Substitutions in an antibody Fv against a Bacteroides efflux protein

The target was an outer membrane efflux protein from Bacteroides oleiciplenus YIT 12058, possibly a single domain of it.

Target sequence: MYSEIEQAVADMNGQADEFYQADRQEEAMKIAHQLNLRKYEEGLVSAIDLHTSANRLMQARAEKLNARLKYSLKKRLVNYYKGEPFIGE

Starting Fv, numbered sequentially along each chain: VH: EVQLLESGGDLIQPGGSLRLSCAASGVDFDLLRMSWVRQAPGKGLEWVSIIIPGGSTYYADSVKGRFTISRDNSKNTLYLQMHSLRAEDTAVYYCARLSALLSIIVWGKGTTVTVSS VL: DIVMTQSPSFLSASVGDRVTITCRASQGNSLLLAWYQQKPGKAPKLLIQAALILESGVPSRFSGSGSGTEFTLTISSLQPEDFATYYCQQRYGNSLTFGQGTKVEIK

Structure prediction before any mutation:
């Protein structure tokens, strides 16, 4: 038997882990793009390669933002249950 | 901008216990990677402990079993609970915020712990 | 055990000199290395993360290079405010390891 608060806290913690992973992915894509910029300036990679790494970085940033927003929603749900346990919905 | 302010450093006898606190200003504190790093007088930097989003904690071998990192997200405060203190734990203790690559992007000012008879 | 070794441990130089500090890891971990500057009585300050990404507000005379097990911090023209101790730091899993430090002093 579990409470709605315990489930909401578990969901919030799971979303924090997802944010952690998205943040790591965004940093990895940033590094990869920075390396491609250096190689492009040296003539070692194509403009297509540079565009590809830029797009992967932008996608990773969007996923990180989405994970942060989802966490904020889960956190607000936890605060709601803690603030209004008797009044309910 | 996040700022970090440590407190709780003191002079204590070997075998004693002490709790350090680190106050963090504004932001999503519970999503931060936080760490403690210490520096013995005249010595280099030594990593002590880390807490990551989701609540997992990790420790240097030199403090494992004696120190506990924790945080209170409602107070934006990081803690280091220290037990069984030894002379070699004498150091300035820095609170740290980490990037996703575990680089220290924000350092606190430090708080001094001295363990001597 | 993973060991980070800086060379030199101590360096005496004049204003305007080009300074190079090397950090060698006992195991490689790609570009997961940071450089810090620390002045006496102060907390350290991040200069470079991921071996090559200069932090905002850090002068362009600082640069980083390397990968794998060997990394270099370069100061292209040493300034009076650059006399400090420099540390490298790498991560292994969720653990951090610092080099022993390189003290840069005025000649």

All structures and changes in binding described here were predicted computationally, and none was confirmed by measurement.

Mutant 1. VH G54S + VH I105L + VL R91G ranked better than the starting design. VL Arg91 had placed a positive charge near the target's Arg24, and glycine removed it. VH Ser54 only grazed target Asn13, Ala16 and Asp17, as glycine had, while VH position 105 made no lasting contact either way. Relief of charge repulsion was a plausible cause, though it was not tested alone. VH Leu31 lost contact with target Ala16, and VH Leu101 with target Ile31. All three substitutions were carried forward as the running best.

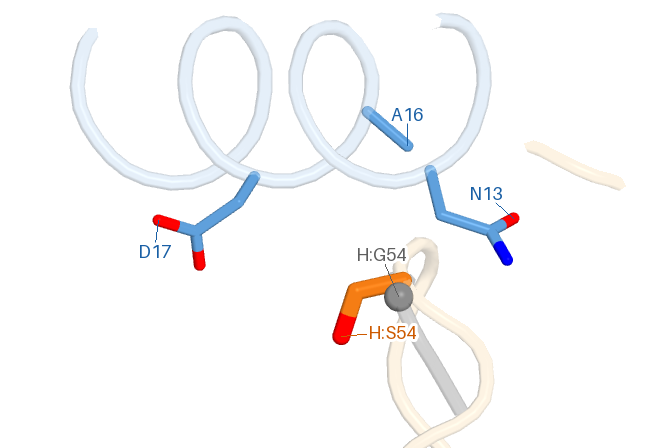
VH G54S beside target Asn13, Ala16 and Asp17, with the old side chain in gray, the new one in orange and target residues in blue. Dashes in these pictures mark polar contacts in a single prediction; the discussion ignores those that don't recur across predictions.

Mutant 2. VH P53I was predicted to bind more weakly than the running best. In CDR-H2, proline had rested on target Tyr20, and isoleucine reached Ala16 and Phe19 as well. However, neighboring VH Ile52 lost its own contact with Tyr20. The added bulk, or the loss of proline's backbone constraint, may have unsettled the loop.

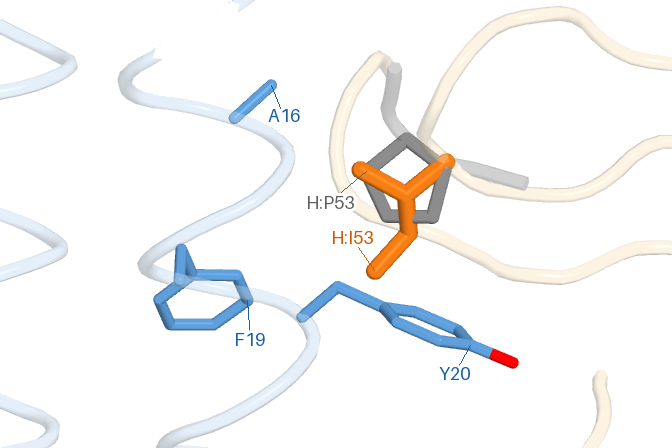
VH P53I with target Ala16, Phe19 and Tyr20.

Mutant 3. VH D30M + VL L31F + VL A50I was predicted to be severely damaging. VH Asp30 had hydrogen-bonded to target Tyr71 and formed a salt bridge with Lys75, and methionine could replace neither bond. Both VL positions had lain against target Ile31, where larger side chains might have been crowded. The complex could not be modelled reliably, so these remained guesses.

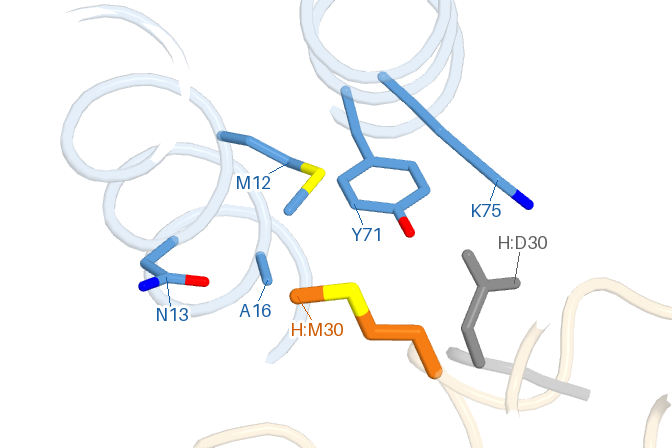
VH D30M with target Met12, Asn13, Ala16, Tyr71 and Lys75.

Mutant 4. VH R33Y + VH M34L + VH P53I ranked about level with the running best. VH Arg33 had formed a salt bridge with target Asp23 and a hydrogen bond to the Tyr20 backbone. Tyrosine instead lay against both residues and hydrogen-bonded to Asp23. VH Ile53 touched target Phe19 and Tyr20, VH position 34 stayed out of contact, and VH Ala100 lost target Glu27. Since VH P53I alone had ranked worse, the other substitutions may have offset it. None was kept.

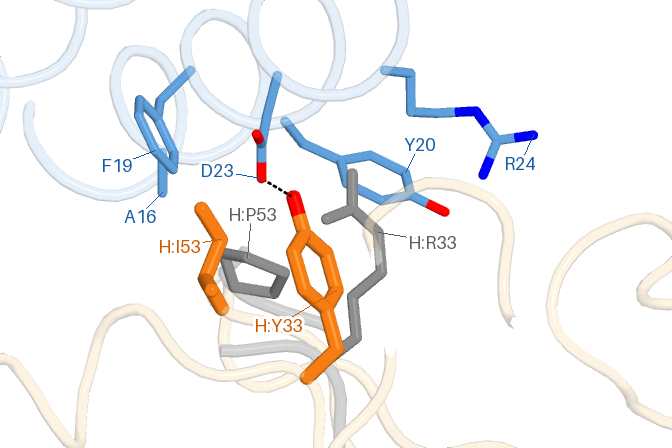
VH R33Y and VH P53I with target Ala16, Phe19, Tyr20, Asp23 and Arg24.

Mutant 5. VH I52F ranked far worse. Isoleucine had sat against target Tyr20, and with phenylalanine no dependable binding arrangement emerged. An aromatic ring can pair well with tyrosine, but this one may not have fitted among its existing neighbors, including VH Arg33, which leaned on the same target ring.

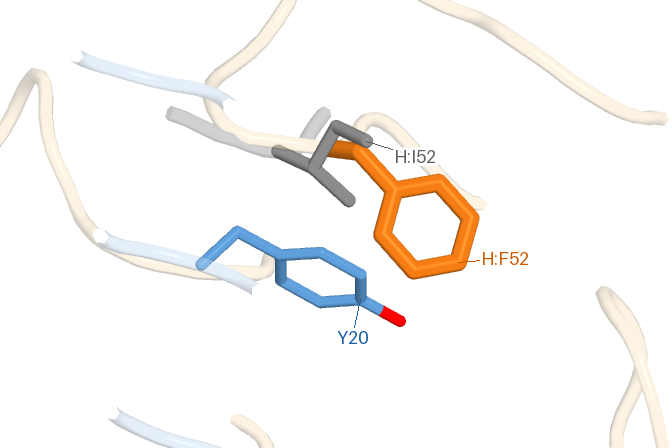
VH I52F with target Tyr20.

Mutant 6. VH D30L + VH L31Q + VL L52V was greatly inferior by the score, and its placement on the target was uncertain. The mutant gave up the carboxylate that had engaged target Tyr71 and Lys75. It also put a polar amide where VH Leu31 had nestled against target Phe19 and Tyr71. VL Leu52 had bonded to target Arg38 through the backbone, which valine could in principle preserve, so the CDR-H1 substitutions were the likelier cause.

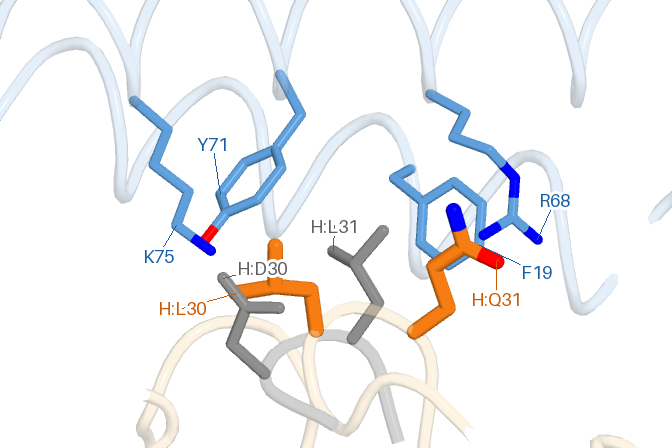
VH L31Q and VH D30L, laid onto the earlier design's pose, with target Phe19, Arg68, Tyr71 and Lys75.

Mutant 7. VH D30P + VH L31Y + VL L31A was predicted to bind much more weakly. Proline offered no charge for target Lys75 and could have distorted CDR-H1. Tyrosine may have been too large for the leucine's place by target Phe19 and Tyr71, while alanine shortened a VL side chain that had reached target Ile31. No trustworthy model of the complex was available to check these ideas.

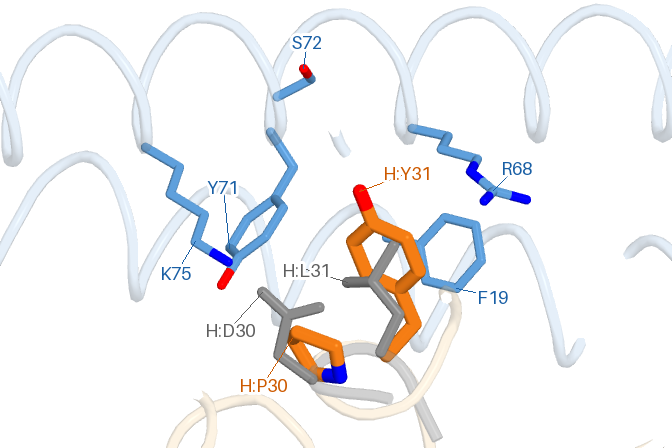
VH L31Y and VH D30P with target Phe19, Arg68, Tyr71, Ser72 and Lys75.

Mutant 8. VH R33D + VL A50G + VL I53K ranked far below the running best and gave no convincing bound structure. Aspartate put a negative charge at the position that had paired with target Asp23, so repulsion was likely. In CDR-L2, glycine removed the methyl group that had met target Ile31. Lysine replaced an isoleucine lying against target Gln34, bringing positive charge to the region near target Arg38.

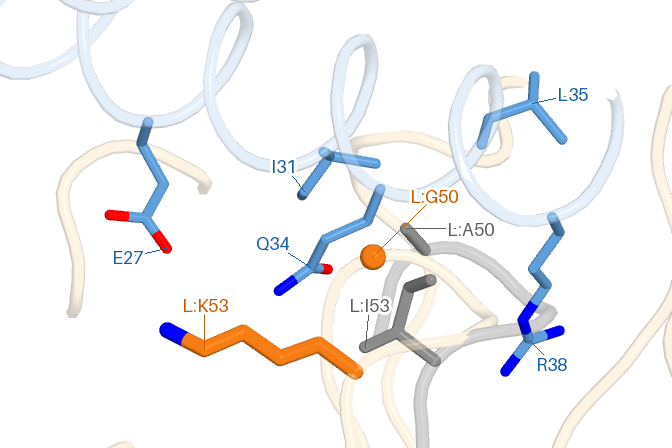
VL I53K and VL A50G with target Glu27, Ile31, Gln34, Leu35 and Arg38.

Mutant 9. VH I52V + VH S54E + VL L31Y was predicted to be tolerated, with essentially no change in rank. The shorter VH Val52 no longer reached target Tyr20, VH Glu54 came close to the like-charged target Asp17, and VL Tyr31 lost target Ile31. VH Arg33 and VL Asn94 also lost their hydrogen bonds to Tyr20, and VH Pro53 slipped off it. VH Ser99 gained a hydrogen bond to target Glu27, but the contacts did not really explain why so many losses cost so little. The running best stood.

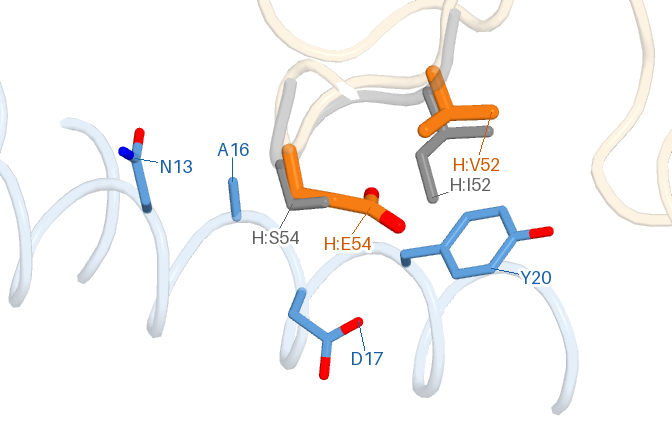
VH S54E and VH I52V with target Asn13, Ala16, Asp17 and Tyr20.

Mutant 10. VH D30M + VH L31I + VL I53Q was predicted to be highly damaging. Methionine again removed the charged partner of target Lys75. Isoleucine kept VH position 31 hydrophobic but changed the shape offered to target Phe19 and Tyr71, and glutamine made the contact position by target Gln34 polar. The modelled complex was too uncertain to separate these effects.

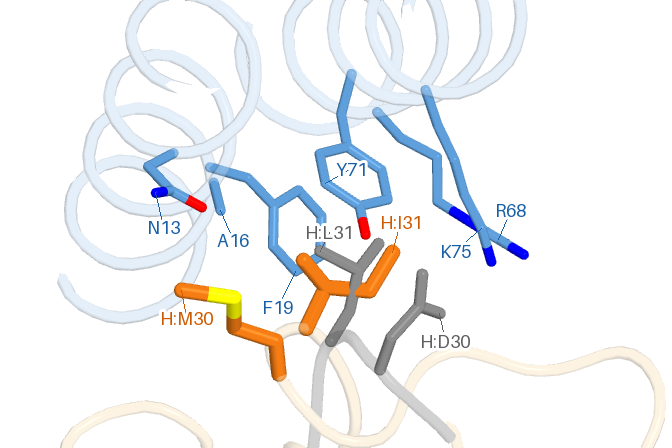
VH L31I and VH D30M with target Asn13, Ala16, Phe19, Arg68, Tyr71 and Lys75.

Mutant 11. VH D28E + VH L31P + VL I53L ranked much worse, with no well-defined position on the target. Glutamate kept the charge that had paired with target Arg68, though on a longer side chain, and VL I53L was a conservative swap by target Gln34. Proline seemed the likeliest problem, as it would constrain CDR-H1 and lose the leucine's reach toward target Phe19 and Tyr71.

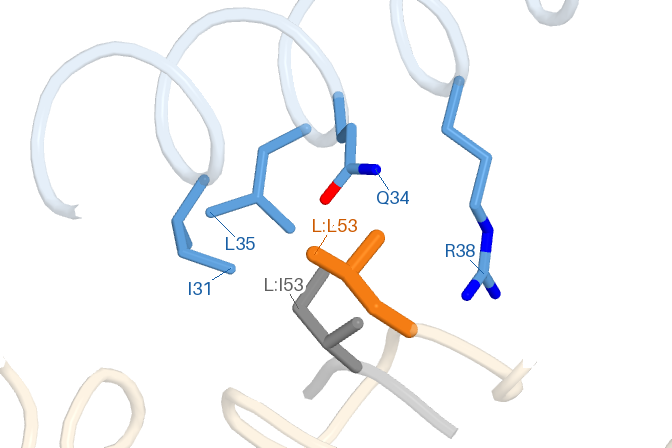
VL I53L with target Ile31, Gln34, Leu35 and Arg38.

Mutant 12. VH P53I + VH L98V + VL L52A was far inferior by the score and could not be placed with confidence. VH P53I, beside target Tyr20, had already been unfavorable alone. VH Leu98 had made no lasting target contact, and VL Leu52 had bonded to target Arg38 through the backbone. These contacts did not account for so large a drop, although VH Leu98 might have supported the shape of CDR-H3.

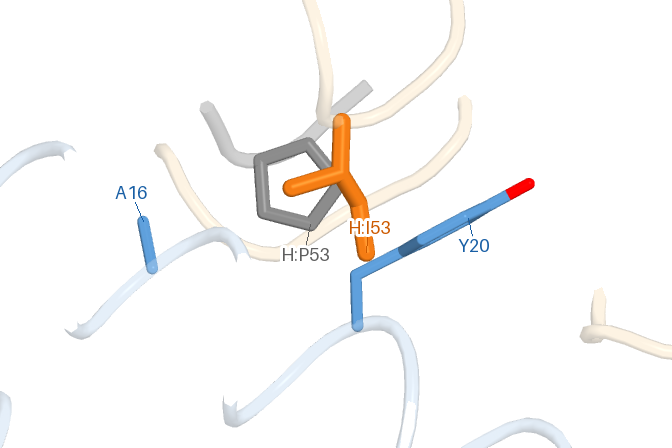
VH P53I with target Ala16 and Tyr20.

Mutant 13. VH D28Y + VH D30E + VH S54D was predicted to bind far more weakly, and no reliable complex was obtained. Tyrosine removed the charge needed for the salt bridge to target Arg68. Glutamate lengthened the side chain that had fitted target Tyr71 and Lys75, and VH Asp54 added an acid near target Asp17. Glutamate at VH position 54 had been tolerated in mutant 9, which cast more suspicion on CDR-H1.

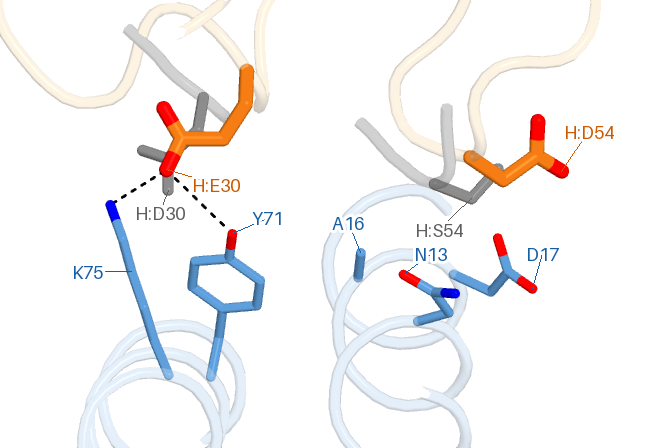
VH D30E and VH S54D with target Asn13, Ala16, Asp17, Tyr71 and Lys75.

Mutant 14. VH R33Y + VH I52F + VH L102M was predicted to bind much more tightly. VH Tyr33 traded arginine's salt bridge for a hydrogen bond to target Asp23, and both it and VH Phe52 lay against target Tyr20. VH position 102 remained out of contact. VH Pro53 and VL Asn94 lost Tyr20, and VH Ala100 lost target Glu27. Because VH I52F alone had ranked far worse, the result suggested that the two rings fitted around Tyr20 as a pair, though a role for the methionine was not excluded. This mutant became the running best.

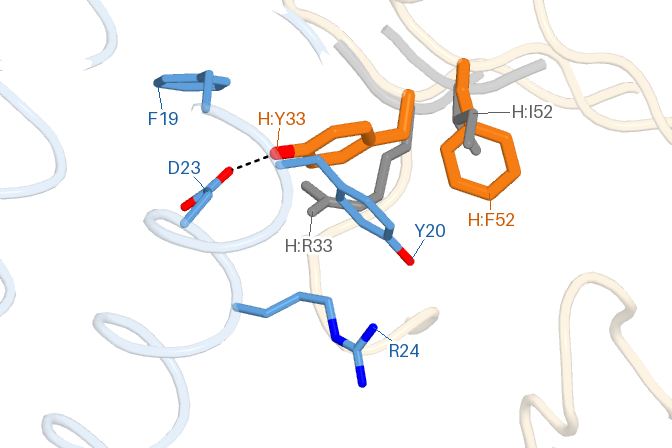
VH R33Y and VH I52F with target Phe19, Tyr20, Asp23 and Arg24.

Mutant 15. VH P53I + VL L52A + VL I53L ranked worse than the new running best. Proline had only brushed target Asn13 and Ala16, whereas isoleucine pressed against Ala16, Phe19 and Tyr71. VL Ala52 kept the backbone hydrogen bond to target Arg38, VL position 53 shifted from target Gln34 and Leu35 to Ile31 and Gln34, and VL Leu31 gained target Ile31. However, VH Ser54 lost a hydrogen bond to target Asp17. As in mutant 2, extra contact at VH position 53 may have come at a neighbor's expense.

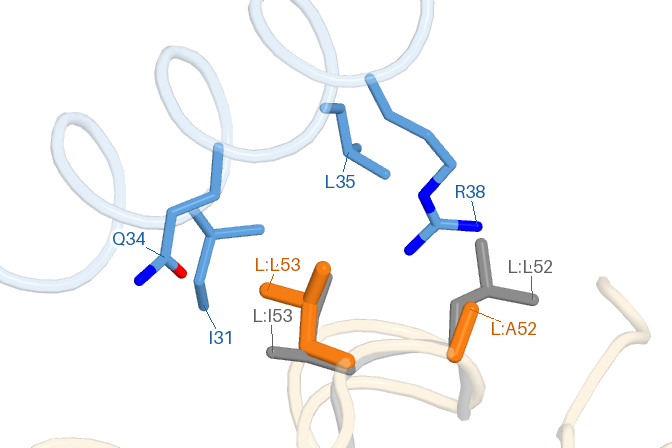
VL I53L and VL L52A with target Ile31, Gln34, Leu35 and Arg38.

Mutant 16. VL E55R was predicted to be advantageous. Neither side chain at this CDR-L2 position made lasting contact with the target. Yet CDR-H3 gained hydrogen bonds to target Glu27, from VH Ser99 and through backbone contacts at VH Ala100 and VH Leu101. The effect therefore appeared indirect, perhaps through repositioning of the loop or a more favorable charge environment for Glu27. The substitution joined the running best.

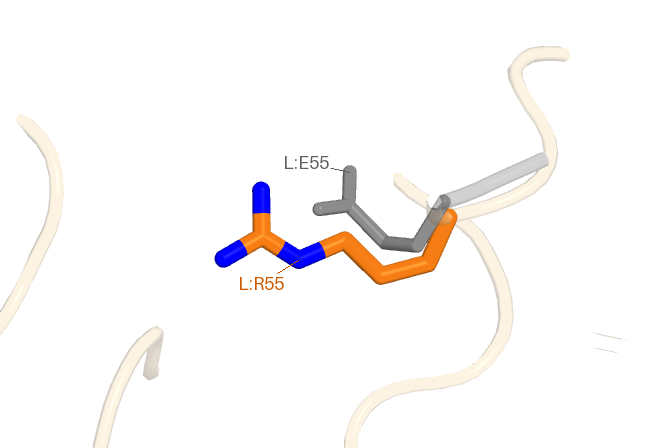
VL E55R, with no target residue close enough to be drawn.

Mutant 17. VH D30F was predicted to bind more weakly. Phenylalanine still lay against target Tyr71 and Lys75, but lost the hydrogen bond to the first and the salt bridge to the second. VH Pro53 gained contact with Tyr71, including a backbone hydrogen bond, which apparently did not compensate. This single substitution suggested that the polar bonds of VH Asp30 mattered more than added bulk, and the aspartate was retained.

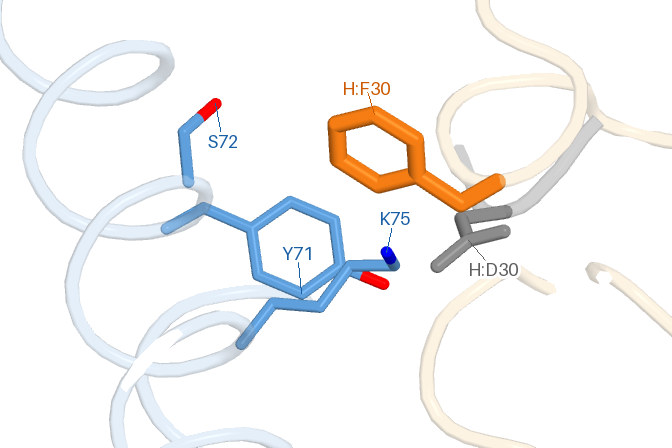
VH D30F with target Tyr71, Ser72 and Lys75.

The best design overall was mutant 16, which ranked far better than the start and had a confidently modelled interface. It carried VH R33Y + VH I52F + VH G54S + VH L102M + VH I105L + VL E55R + VL R91G.

Final Fv: VH: EVQLLESGGDLIQPGGSLRLSCAASGVDFDLLYMSWVRQAPGKGLEWVSIIFPSGSTYYADSVKGRFTISRDNSKNTLYLQMHSLRAEDTAVYYCARLSALMSILVWGKGTTVTVSS VL: DIVMTQSPSFLSASVGDRVTITCRASQGNSLLLAWYQQKPGKAPKLLIQAALILRSGVPSRFSGSGSGTEFTLTISSLQPEDFATYYCQQGYGNSLTFGQGTKVEIK

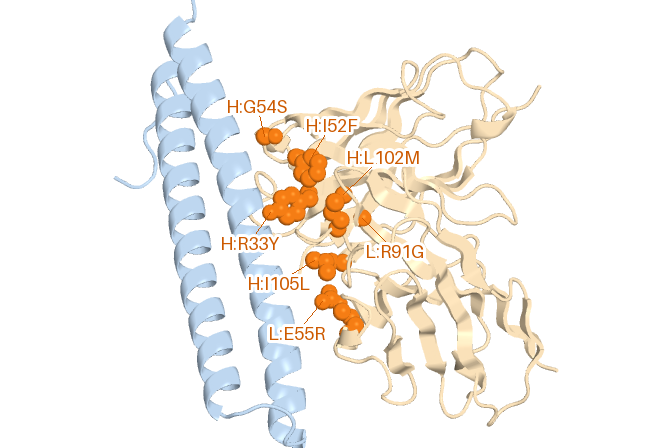
The final complex, with the target in pale blue, the binder in pale orange and side chains that differ from the start as orange spheres.

On this helical target, the predictions favored a CDR-H1 with short acidic side chains at VH Asp28 and VH Asp30, facing target Arg68 and the Tyr71 and Lys75 pair respectively. They also favored VH Leu31 against target Phe19 and Tyr71. Every mutant that altered these positions ranked worse, although only VH position 30 was tested alone.

Around target Tyr20, the preferred arrangement was VH Tyr33 together with VH Phe52, with the tyrosine also hydrogen-bonding to target Asp23. Target Glu27 was best served by hydrogen bonds from VH residues 99 to 101, which accompanied VL Arg55. VL Ala50, VL Leu52 and VL Ile53 supplied aliphatic contacts to target Ile31, Gln34 and Leu35.

The predictions argued against VH Phe52 with VH Arg33 still in place, and against isoleucine at VH position 53 despite its extra contacts. More tentatively, since these were tested only in combinations, they disfavored an acid at VH position 33 opposite target Asp23 and a positive charge at VL position 91 near target Arg24.